Interviewer: What is the target?

Designer: An HTH LytTR-type domain-containing protein from Intestinibaculum porci, possibly just one domain of it. The binder is a nanobody. Nothing here is measured in a lab: the structures are predicted, and every effect is judged from those predictions.

Interviewer: The target sequence is: MMKIIDMNQMKEIKLEKHEIIYTESYLNTLHIYTAKAHYTIKGHLPAFCEQASLVRVHESYAINLRYLYDFDNHDVFLLNYDVRLPIGITYRTTFQDAYKHYFEE

The starting nanobody is: QVQLVESGGGLVQPGGSLRLSCAASGFTVKNAHLYWVRQAPGKGPEWLSHMFPKSDITKYTDSVKGRFTISRDNAKNTLYLQMNSLKPDDTAVYYCVAIIPGRGRKEYWGQGTQVTVSS

In silico complex, binder last:
């Protein structure tokens, strides 16, 4: 259970980590995408990723591996291929390591 | 090669219960998106339930919510559907379906198991 203050509603929202699909960083704000709603908070992506157990795939994007459907050398695909996010060149190894750890067989 | 084999279907009275099993091979069920889908005579497929990788997070369509429960036994590499309070409208062929991250854009389907709810 996480508590965030959504800038659009100006109130505290209770958010489960498993509800977060991905997060986009823009300036000093984070856009948190869930199946139910889109939330906007103040924050920094690396710190939020640690708090929310998300994986950085790009300087501006982090994903919840629970929602990963596929990937190639350039993109990750979430939500049954409805969301495509780029993998930053400097994040390829980081993503591959996180993928193996999470989906190790 | 990926294989899914459903079992546990049969004839049951209205109000009865049934548990379906889906034995998986060629991948680890814990690491996949897993679904139960049914197809009734003369109807298109209805996606009933979804279990997410690495977790007990589940979703259900309204028609089965509260009556059906998807579950997973990672040690047996098997997916289950517990069906309670069965109705004649639940009569269908039931399929388990997997989407395995990293294996391309593919849906893996079992052969299906028949469930018939009749007095």
């Amino acid at each position: 259970m996480m508590k965030i203050i959504d800038m659009n509603q100006m109130k505290e929202i209770k958010l489960e980590k498993h509800e977060i699909i991905y997060t986009e960083s823009y300036l000093n704000t984070l856009h948190i995408y869930t199946a139910k709603a889109h939330y906007t908070i103040k924050g920094h992506l690396p710190a939020f990723c640690e708090q929310a157990s998300l994986v950085r795939v790009h300087e501006s994007y982090a994903i919840n591996l629970r929602y990963l459907y596929d990937f190639d050398n350039h993109d990750v695909f979430l939500l049954n291929y409805d969301v495509r996010l780029p993998i930053g060149i400097t994040y390829r190894t980081t993503f591959q390591d996180a993928y193996k750890h999470y989906f190790e067989e | 090669q990926v294989q899914l084999v459903e079992s546990g279907g049969g004839l049951v009275q209205p109000g009865g219960s049934l548990r379906l099993s889906c034995a998986a091979s060629g991948f680890t069920v814990k690491n996949a998106h897993l679904y139960w889908v049914r197809q009734a005579p003369g109807k298109g497929p209805e996606w009933l339930s979804h279990m997410f990788p690495k977790s007990d997070i589940t979703k259900y369509t309204d028609s089965v919510k509260g009556r059906f429960t998807i579950s997973r036994d990672n040690a047996k590499n098997t997916l289950y559907l517990q069906m309670n309070s069965l109705k004649p409208d639940d009569t269908a062929v039931y399929y388990c379906v997997a989407i395995i991250p990293g294996r391309g854009r593919k849906e893996y389907w079992g052969q299906g198991t028949q469930v018939t709810v009749s007095s």

Where do they meet?

Designer: At a patch rich in aromatic rings. It includes the target's strand residues Tyr69, Asp70 and Phe77, helical Arg66, Tyr67, Tyr99, Tyr102 and Phe103, and loop residues Leu68 and Tyr81. All three of the nanobody's binding loops, the CDRs, take part. Numbering is sequential along each chain rather than following an antibody scheme.

Interviewer: Take a variant with phenylalanine 52 to aspartate, glycine 104 to isoleucine and arginine 105 to tryptophan. In CDR2, Phe52 lies against the target's Arg66 and Tyr67. In CDR3, Gly104 makes a backbone hydrogen bond to target Tyr81, and Arg105 rests on that tyrosine. What happens to predicted binding?

Designer: It gets much weaker, and no reliable pose emerges. Losing a ring or crowding CDR3 could be responsible, but the three swaps can't be separated.

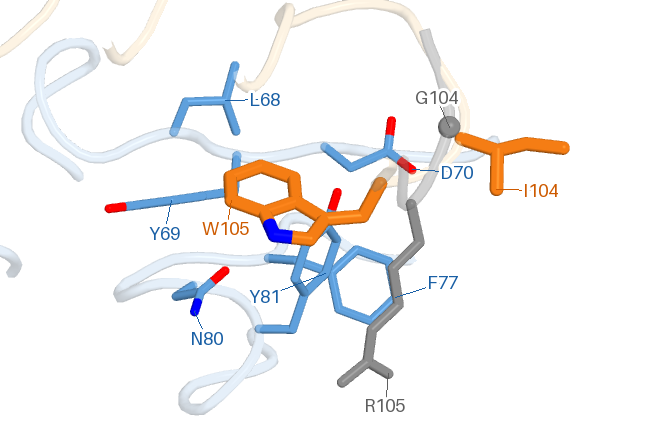
Arginine 105 to tryptophan and glycine 104 to isoleucine, overlaid on the earlier pose near target Asp70, Phe77 and Tyr81, with old side chains gray, new ones orange and target residues blue. Each close-up shows one of several predicted models, with close polar atoms joined by dashes; the text goes by what most predictions agree on, which may be fewer bonds.

Interviewer: In CDR1, Tyr35 hydrogen-bonds to target Tyr69. Gain, loss or no change from tyrosine 35 to histidine?

Designer: Essentially no predicted change, so the starting design remains the current lead. The shorter histidine only grazes Tyr69, while binder Arg105 picks up target Phe77. That hydrogen bond seems dispensable in this setting.

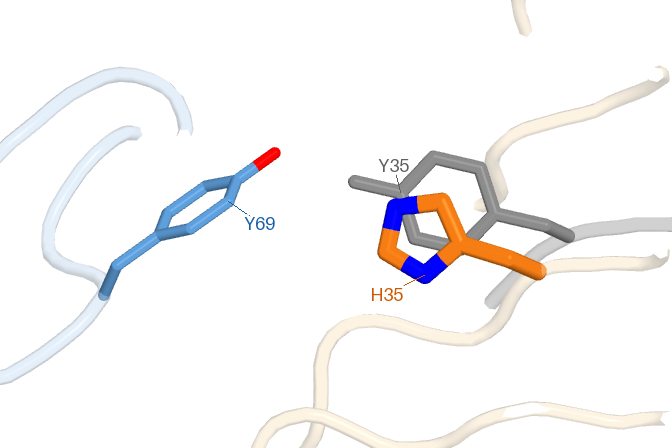
Tyrosine 35 to histidine, beside target Tyr69.

Interviewer: Back to the ring against target Arg66 and Tyr67. How does predicted affinity respond to phenylalanine 52 to valine?

Designer: It falls, and the pose becomes uncertain. Valine is hydrophobic too, but probably too short to cover the surface the ring does.

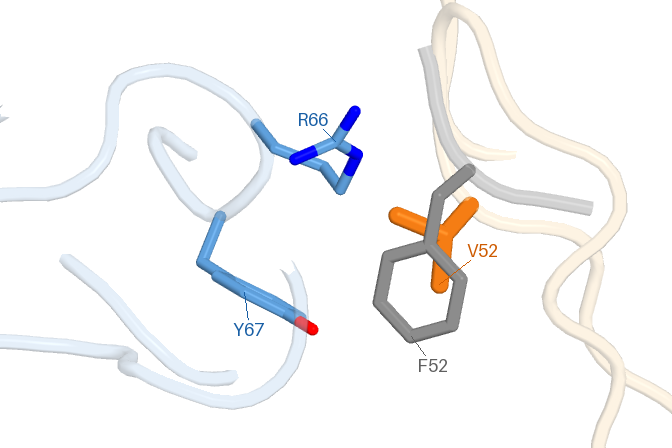
Phenylalanine 52 to valine, with target Arg66 and Tyr67.

Interviewer: Suppose we go with phenylalanine 52 to tyrosine, plus isoleucine 99 to leucine and lysine 106 to alanine in CDR3. Ile99 sits against target Tyr69, and Lys106 just brushes target Tyr81.

Designer: Predicted binding weakens, without a dependable pose. The added hydroxyl or leucine's different branching might fit poorly, though no single swap can be blamed.

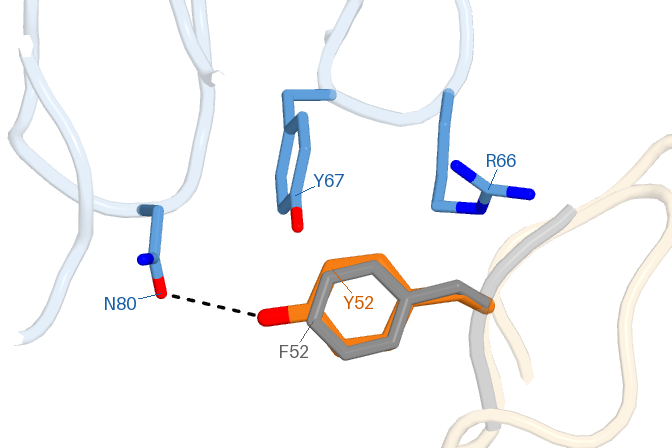
Phenylalanine 52 to tyrosine, near target Arg66, Tyr67 and Asn80.

Interviewer: Is glycine 104 to glutamate a gain or a loss? That's the backbone bonded to target Tyr81.

Designer: A large predicted loss, with no convincing placement. Glutamate probably brings too much bulk, and a negative charge, close to target Asp70.

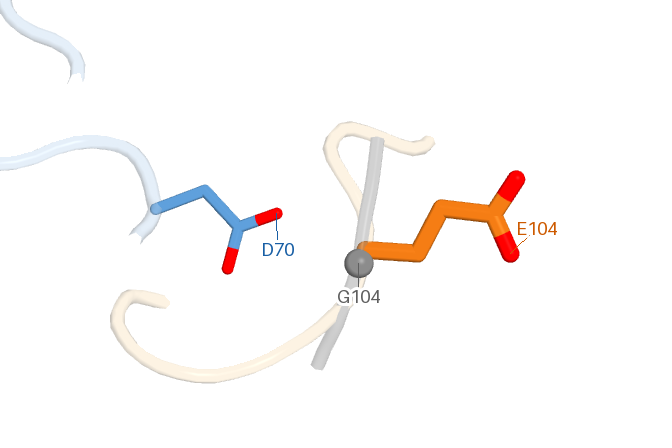
Glycine 104 to glutamate, overlaid on the earlier pose beside target Asp70.

Interviewer: Now combine threonine 28 to arginine, tyrosine 35 to histidine and glycine 104 to alanine. Thr28, in CDR1, has no steady partner, while the other two bond to target Tyr69 and Tyr81 respectively. Describe the change in predicted affinity.

Designer: It rises, and this becomes the current lead. The pose shifts. Ala104's backbone bonds to target Asp70, His35 bonds to target Tyr69, and Arg28 still has no steady contact. Binder His50 now meets Tyr69, and Lys54 reaches target Phe103. Meanwhile binder Asn31 loses Phe103, and Phe52 leaves target Arg66. Alanine may be small enough to fit while steadying the loop, but the credit belongs to the combination.

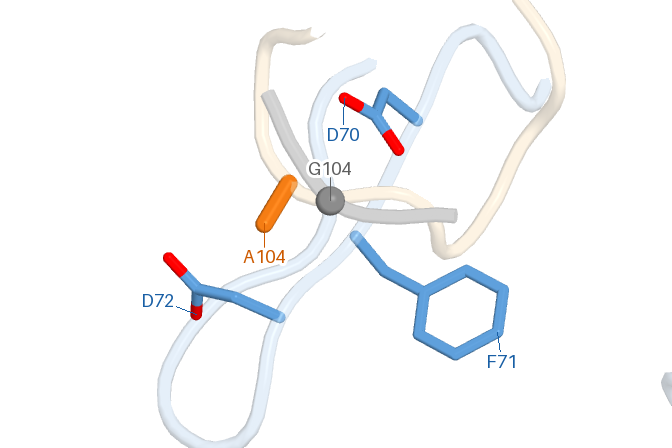
Glycine 104 to alanine, with the old binder overlaid on the new pose near target Asp70, Phe71 and Asp72.

Interviewer: In CDR2, Lys54 bonds to the backbone of target Tyr102 and lies against that residue and Phe103. In CDR3, Pro101 touches target Tyr69 and Phe71, and its backbone bonds to target Tyr99. What do lysine 54 to leucine and proline 101 to valine do to binding?

Designer: It's predicted to get far weaker, with no trustworthy pose. Proline's ring restricts the backbone, so valine may loosen CDR3, although the leucine could contribute too.

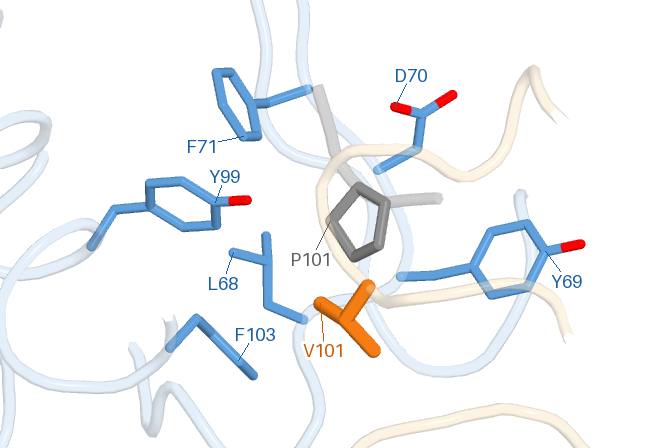
Proline 101 to valine, among target Tyr69, Phe71, Tyr99 and Phe103.

Interviewer: His50, in CDR2, rests on target Tyr69. Gain, loss or no change from histidine 50 to asparagine?

Designer: A heavy predicted loss, and the complex no longer settles into a clear arrangement. Asparagine is polar like histidine but lacks the ring, which suggests that flat surface matters against Tyr69.

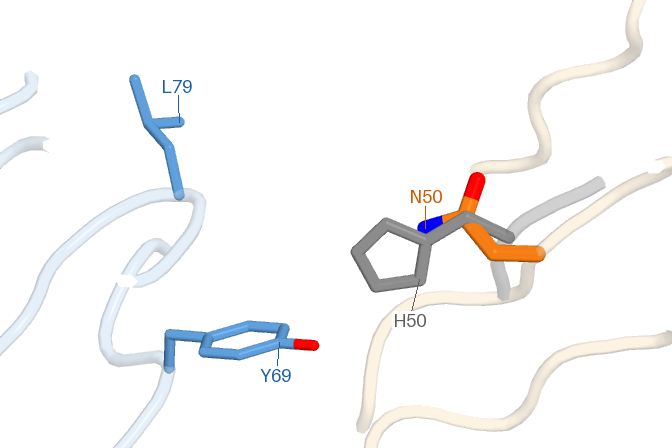
Histidine 50 to asparagine, near target Tyr69 and Leu79.

Interviewer: The backbones of binder Gly102 and Arg105 both bond to target Asp70, and Arg105 also contacts target Tyr81. Where does predicted affinity go with glycine 102 to arginine and arginine 105 to lysine?

Designer: Sharply down, with no credible pose. There may be no room for a side chain at 102, or lysine may cover Tyr81 less well. This pair can't tell us which.

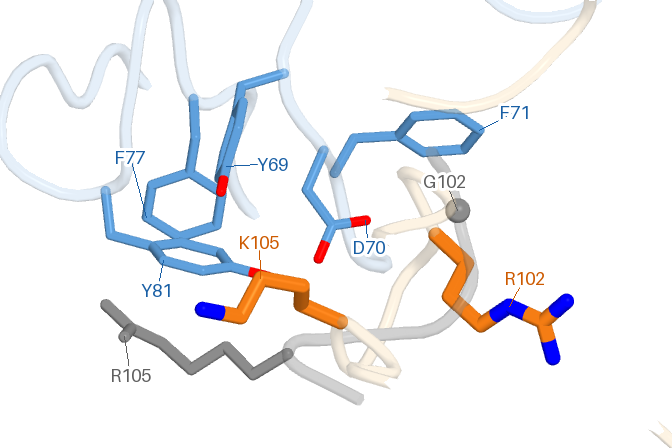
Arginine 105 to lysine and glycine 102 to arginine, overlaid on the earlier pose near target Tyr69, Asp70 and Tyr81.

Interviewer: Ile100, in CDR3, hardly reaches target Asp70. What happens if we go with isoleucine 100 to tyrosine?

Designer: Modelled binding gets much weaker, and the pose is unresolved. So faint a contact doesn't explain that. Perhaps isoleucine supports the loop's own shape.

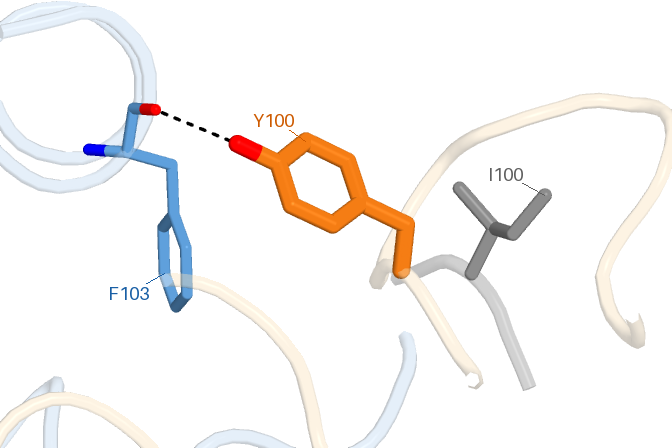
Isoleucine 100 to tyrosine, with target Phe103.

Interviewer: Is there a gain or a loss from lysine 54 to isoleucine? Lys54 still has its bond to target Tyr102 and its contacts with that ring and Phe103.

Designer: A predicted gain, making this the current lead. Ile54 gives up the hydrogen bond but stays against Tyr102, and binder Asn31 recovers Phe103. A compact, branched hydrophobic group may suit this aromatic surface better than a flexible, charged one.

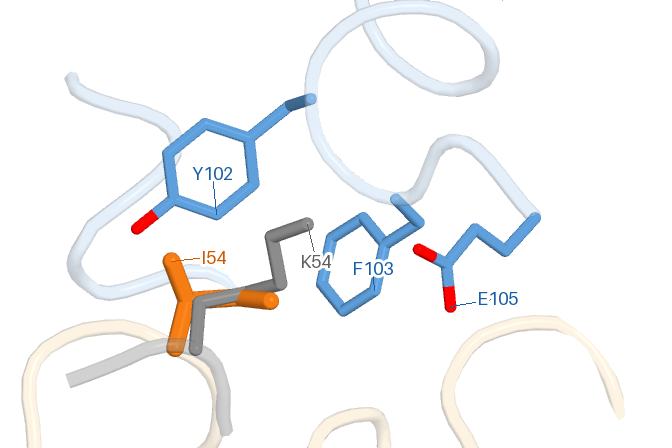
Lysine 54 to isoleucine, near target Tyr102, Phe103 and Glu105.

Interviewer: Pro101 now nestles among target Tyr69, Phe71 and Phe103, still bonded to Tyr99. Describe predicted affinity after proline 101 to methionine.

Designer: It falls steeply. Methionine touches more of the target, including Leu68 and Asp70, but the hydrogen bond to Tyr99 disappears. So do the backbone bonds from binder Arg103, Ala104 and Arg105 to Asp70. Proline probably holds the loop in the shape those bonds need, and extra contact doesn't compensate.

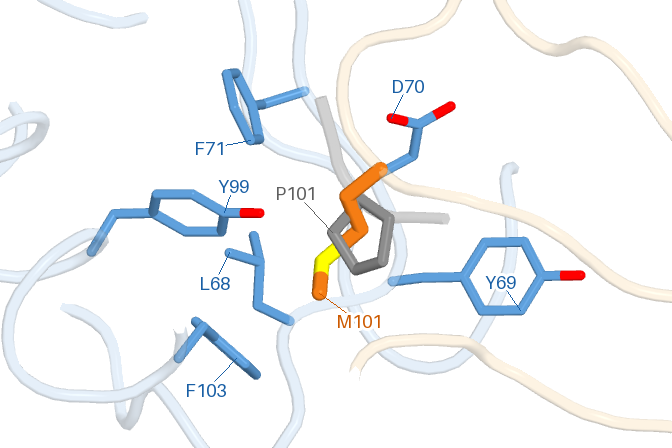
Proline 101 to methionine, among target Leu68, Tyr69, Asp70, Phe71, Tyr99 and Phe103.

Interviewer: And what happens to binding with proline 101 to tyrosine, among those same target rings?

Designer: It's expected to be much weaker, and this time no firm pose is found. That fits a need for proline's compact, rigid shape.

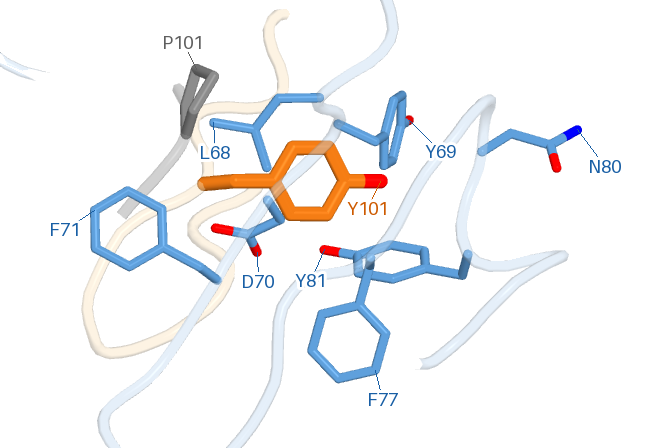
Proline 101 to tyrosine, overlaid on the earlier pose near target Tyr69, Asp70, Phe71 and Tyr81.

Interviewer: Binder Arg103, in CDR3, bonds through its backbone to target Asp70. Gain, loss or no change from arginine 103 to glutamate?

Designer: A predicted gain, and it joins the current lead. Glu103 makes the same backbone bond, so the contacts don't explain the improvement. They do show that a bond to an aspartate needn't involve a positive side chain.

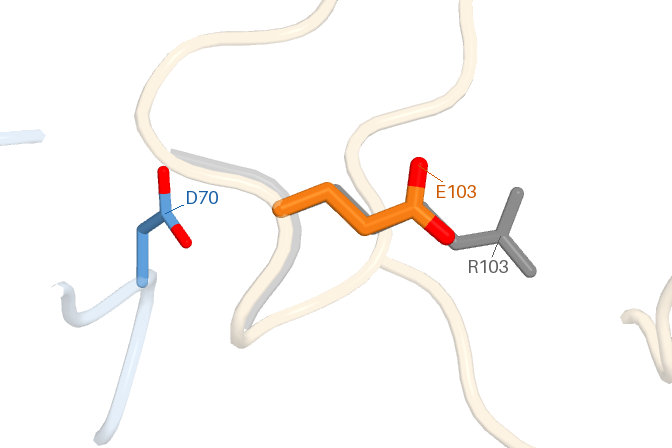
Arginine 103 to glutamate, beside target Asp70.

Interviewer: In CDR1, Lys30 skims target Phe103 and Glu105. Binder Arg105 still has Asp70 and Tyr81 as partners. How does predicted affinity change with lysine 30 to arginine and arginine 105 to tyrosine?

Designer: It rises, and both swaps carry forward. Arg30 settles against target Glu105. Binder Tyr105 keeps the backbone bond and spans target Phe77 and Tyr81, while Ala104 gains target Asp72. Pro101 loses target Phe71, and binder Glu103 loses its Asp70 bond. Aromatic packing and a better-placed positive charge could each help, but neither is isolated.

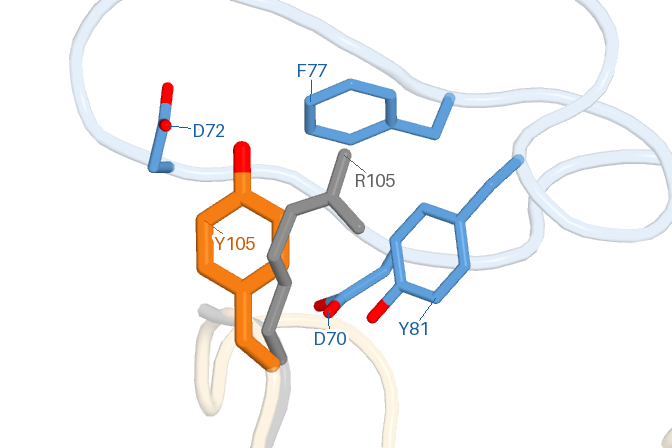
Arginine 105 to tyrosine, with target Asp70, Asp72, Phe77 and Tyr81.

Interviewer: Ile54 now touches both Tyr102 and Phe103 on the target. What if we go with isoleucine 54 to leucine?

Designer: Predicted binding gets weaker, so isoleucine stays. Leucine touches the same rings, leaving no obvious explanation in the contacts. Since the two are isomers, where the side chain branches probably matters.

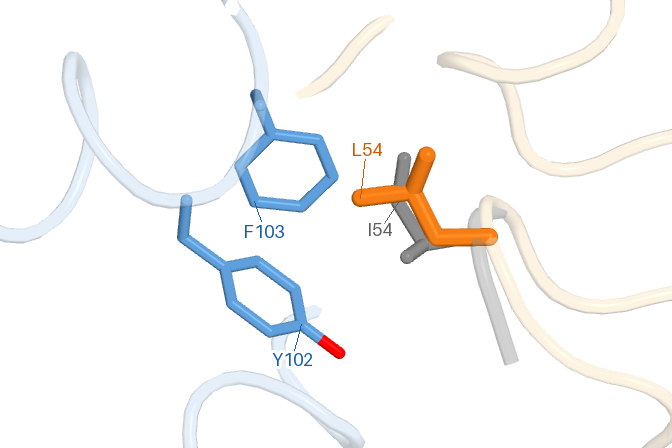
Isoleucine 54 to leucine, against target Tyr102 and Phe103.

Interviewer: Arg30 lies against target Glu105. Gain, loss or no change from arginine 30 to tyrosine?

Designer: A large predicted loss, with the pose in doubt. Both lysine and arginine are accommodated here, so the target's acidic tail plausibly prefers a flexible, positive neighbor to a neutral ring.

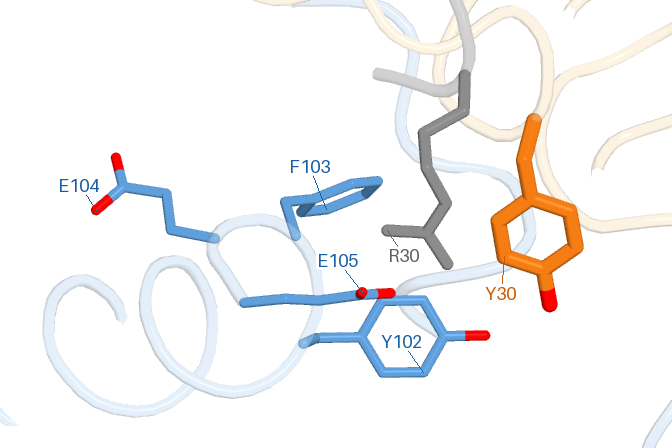
Arginine 30 to tyrosine, near target Tyr102, Phe103, Glu104 and Glu105.

Interviewer: Which design comes out best overall?

Designer: The one carrying Arg28, Arg30, His35, Ile54, Glu103, Ala104 and Tyr105. It's predicted to bind far better than the start, with a confidently modelled interface in which Arg28 now forms a salt bridge to target Glu105.

Its sequence is: QVQLVESGGGLVQPGGSLRLSCAASGFRVRNAHLHWVRQAPGKGPEWLSHMFPISDITKYTDSVKGRFTISRDNAKNTLYLQMNSLKPDDTAVYYCVAIIPGEAYKEYWGQGTQVTVSS

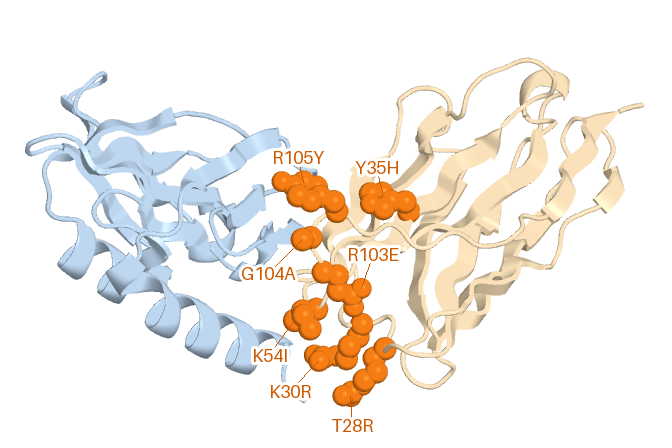
The whole final complex, with the target pale blue, the binder pale orange and side chains that differ from the start as orange spheres.

Interviewer: So what does this target want from a binder?

Designer: The predictions favor close packing around target Tyr69, supplied by binder His33, His35, His50, Ile99 and Pro101. They also favor a CDR3 that offers its backbone to target Asp70, with rigid proline at 101, isoleucine kept at 100, and small residues at 102 and 104, though the evidence at 102 comes from a paired swap. Glutamate is preferred to arginine at binder position 103.

Around that center, they favor phenylalanine at 52 against target Tyr67 and Leu79, and isoleucine at 54 against target Tyr102 and Phe103. Tyrosine at 105 covers target Phe77 and Tyr81, and arginines at 28 and 30 face target Glu105, although all three arrive in combinations.

They argue against removing the rings at binder positions 50 and 52, replacing Pro101, or putting tyrosine at 30 or 100 or glutamate at 104. Even a swap that touches more of the target can fare worse in prediction if it costs CDR3 its backbone hydrogen bonds.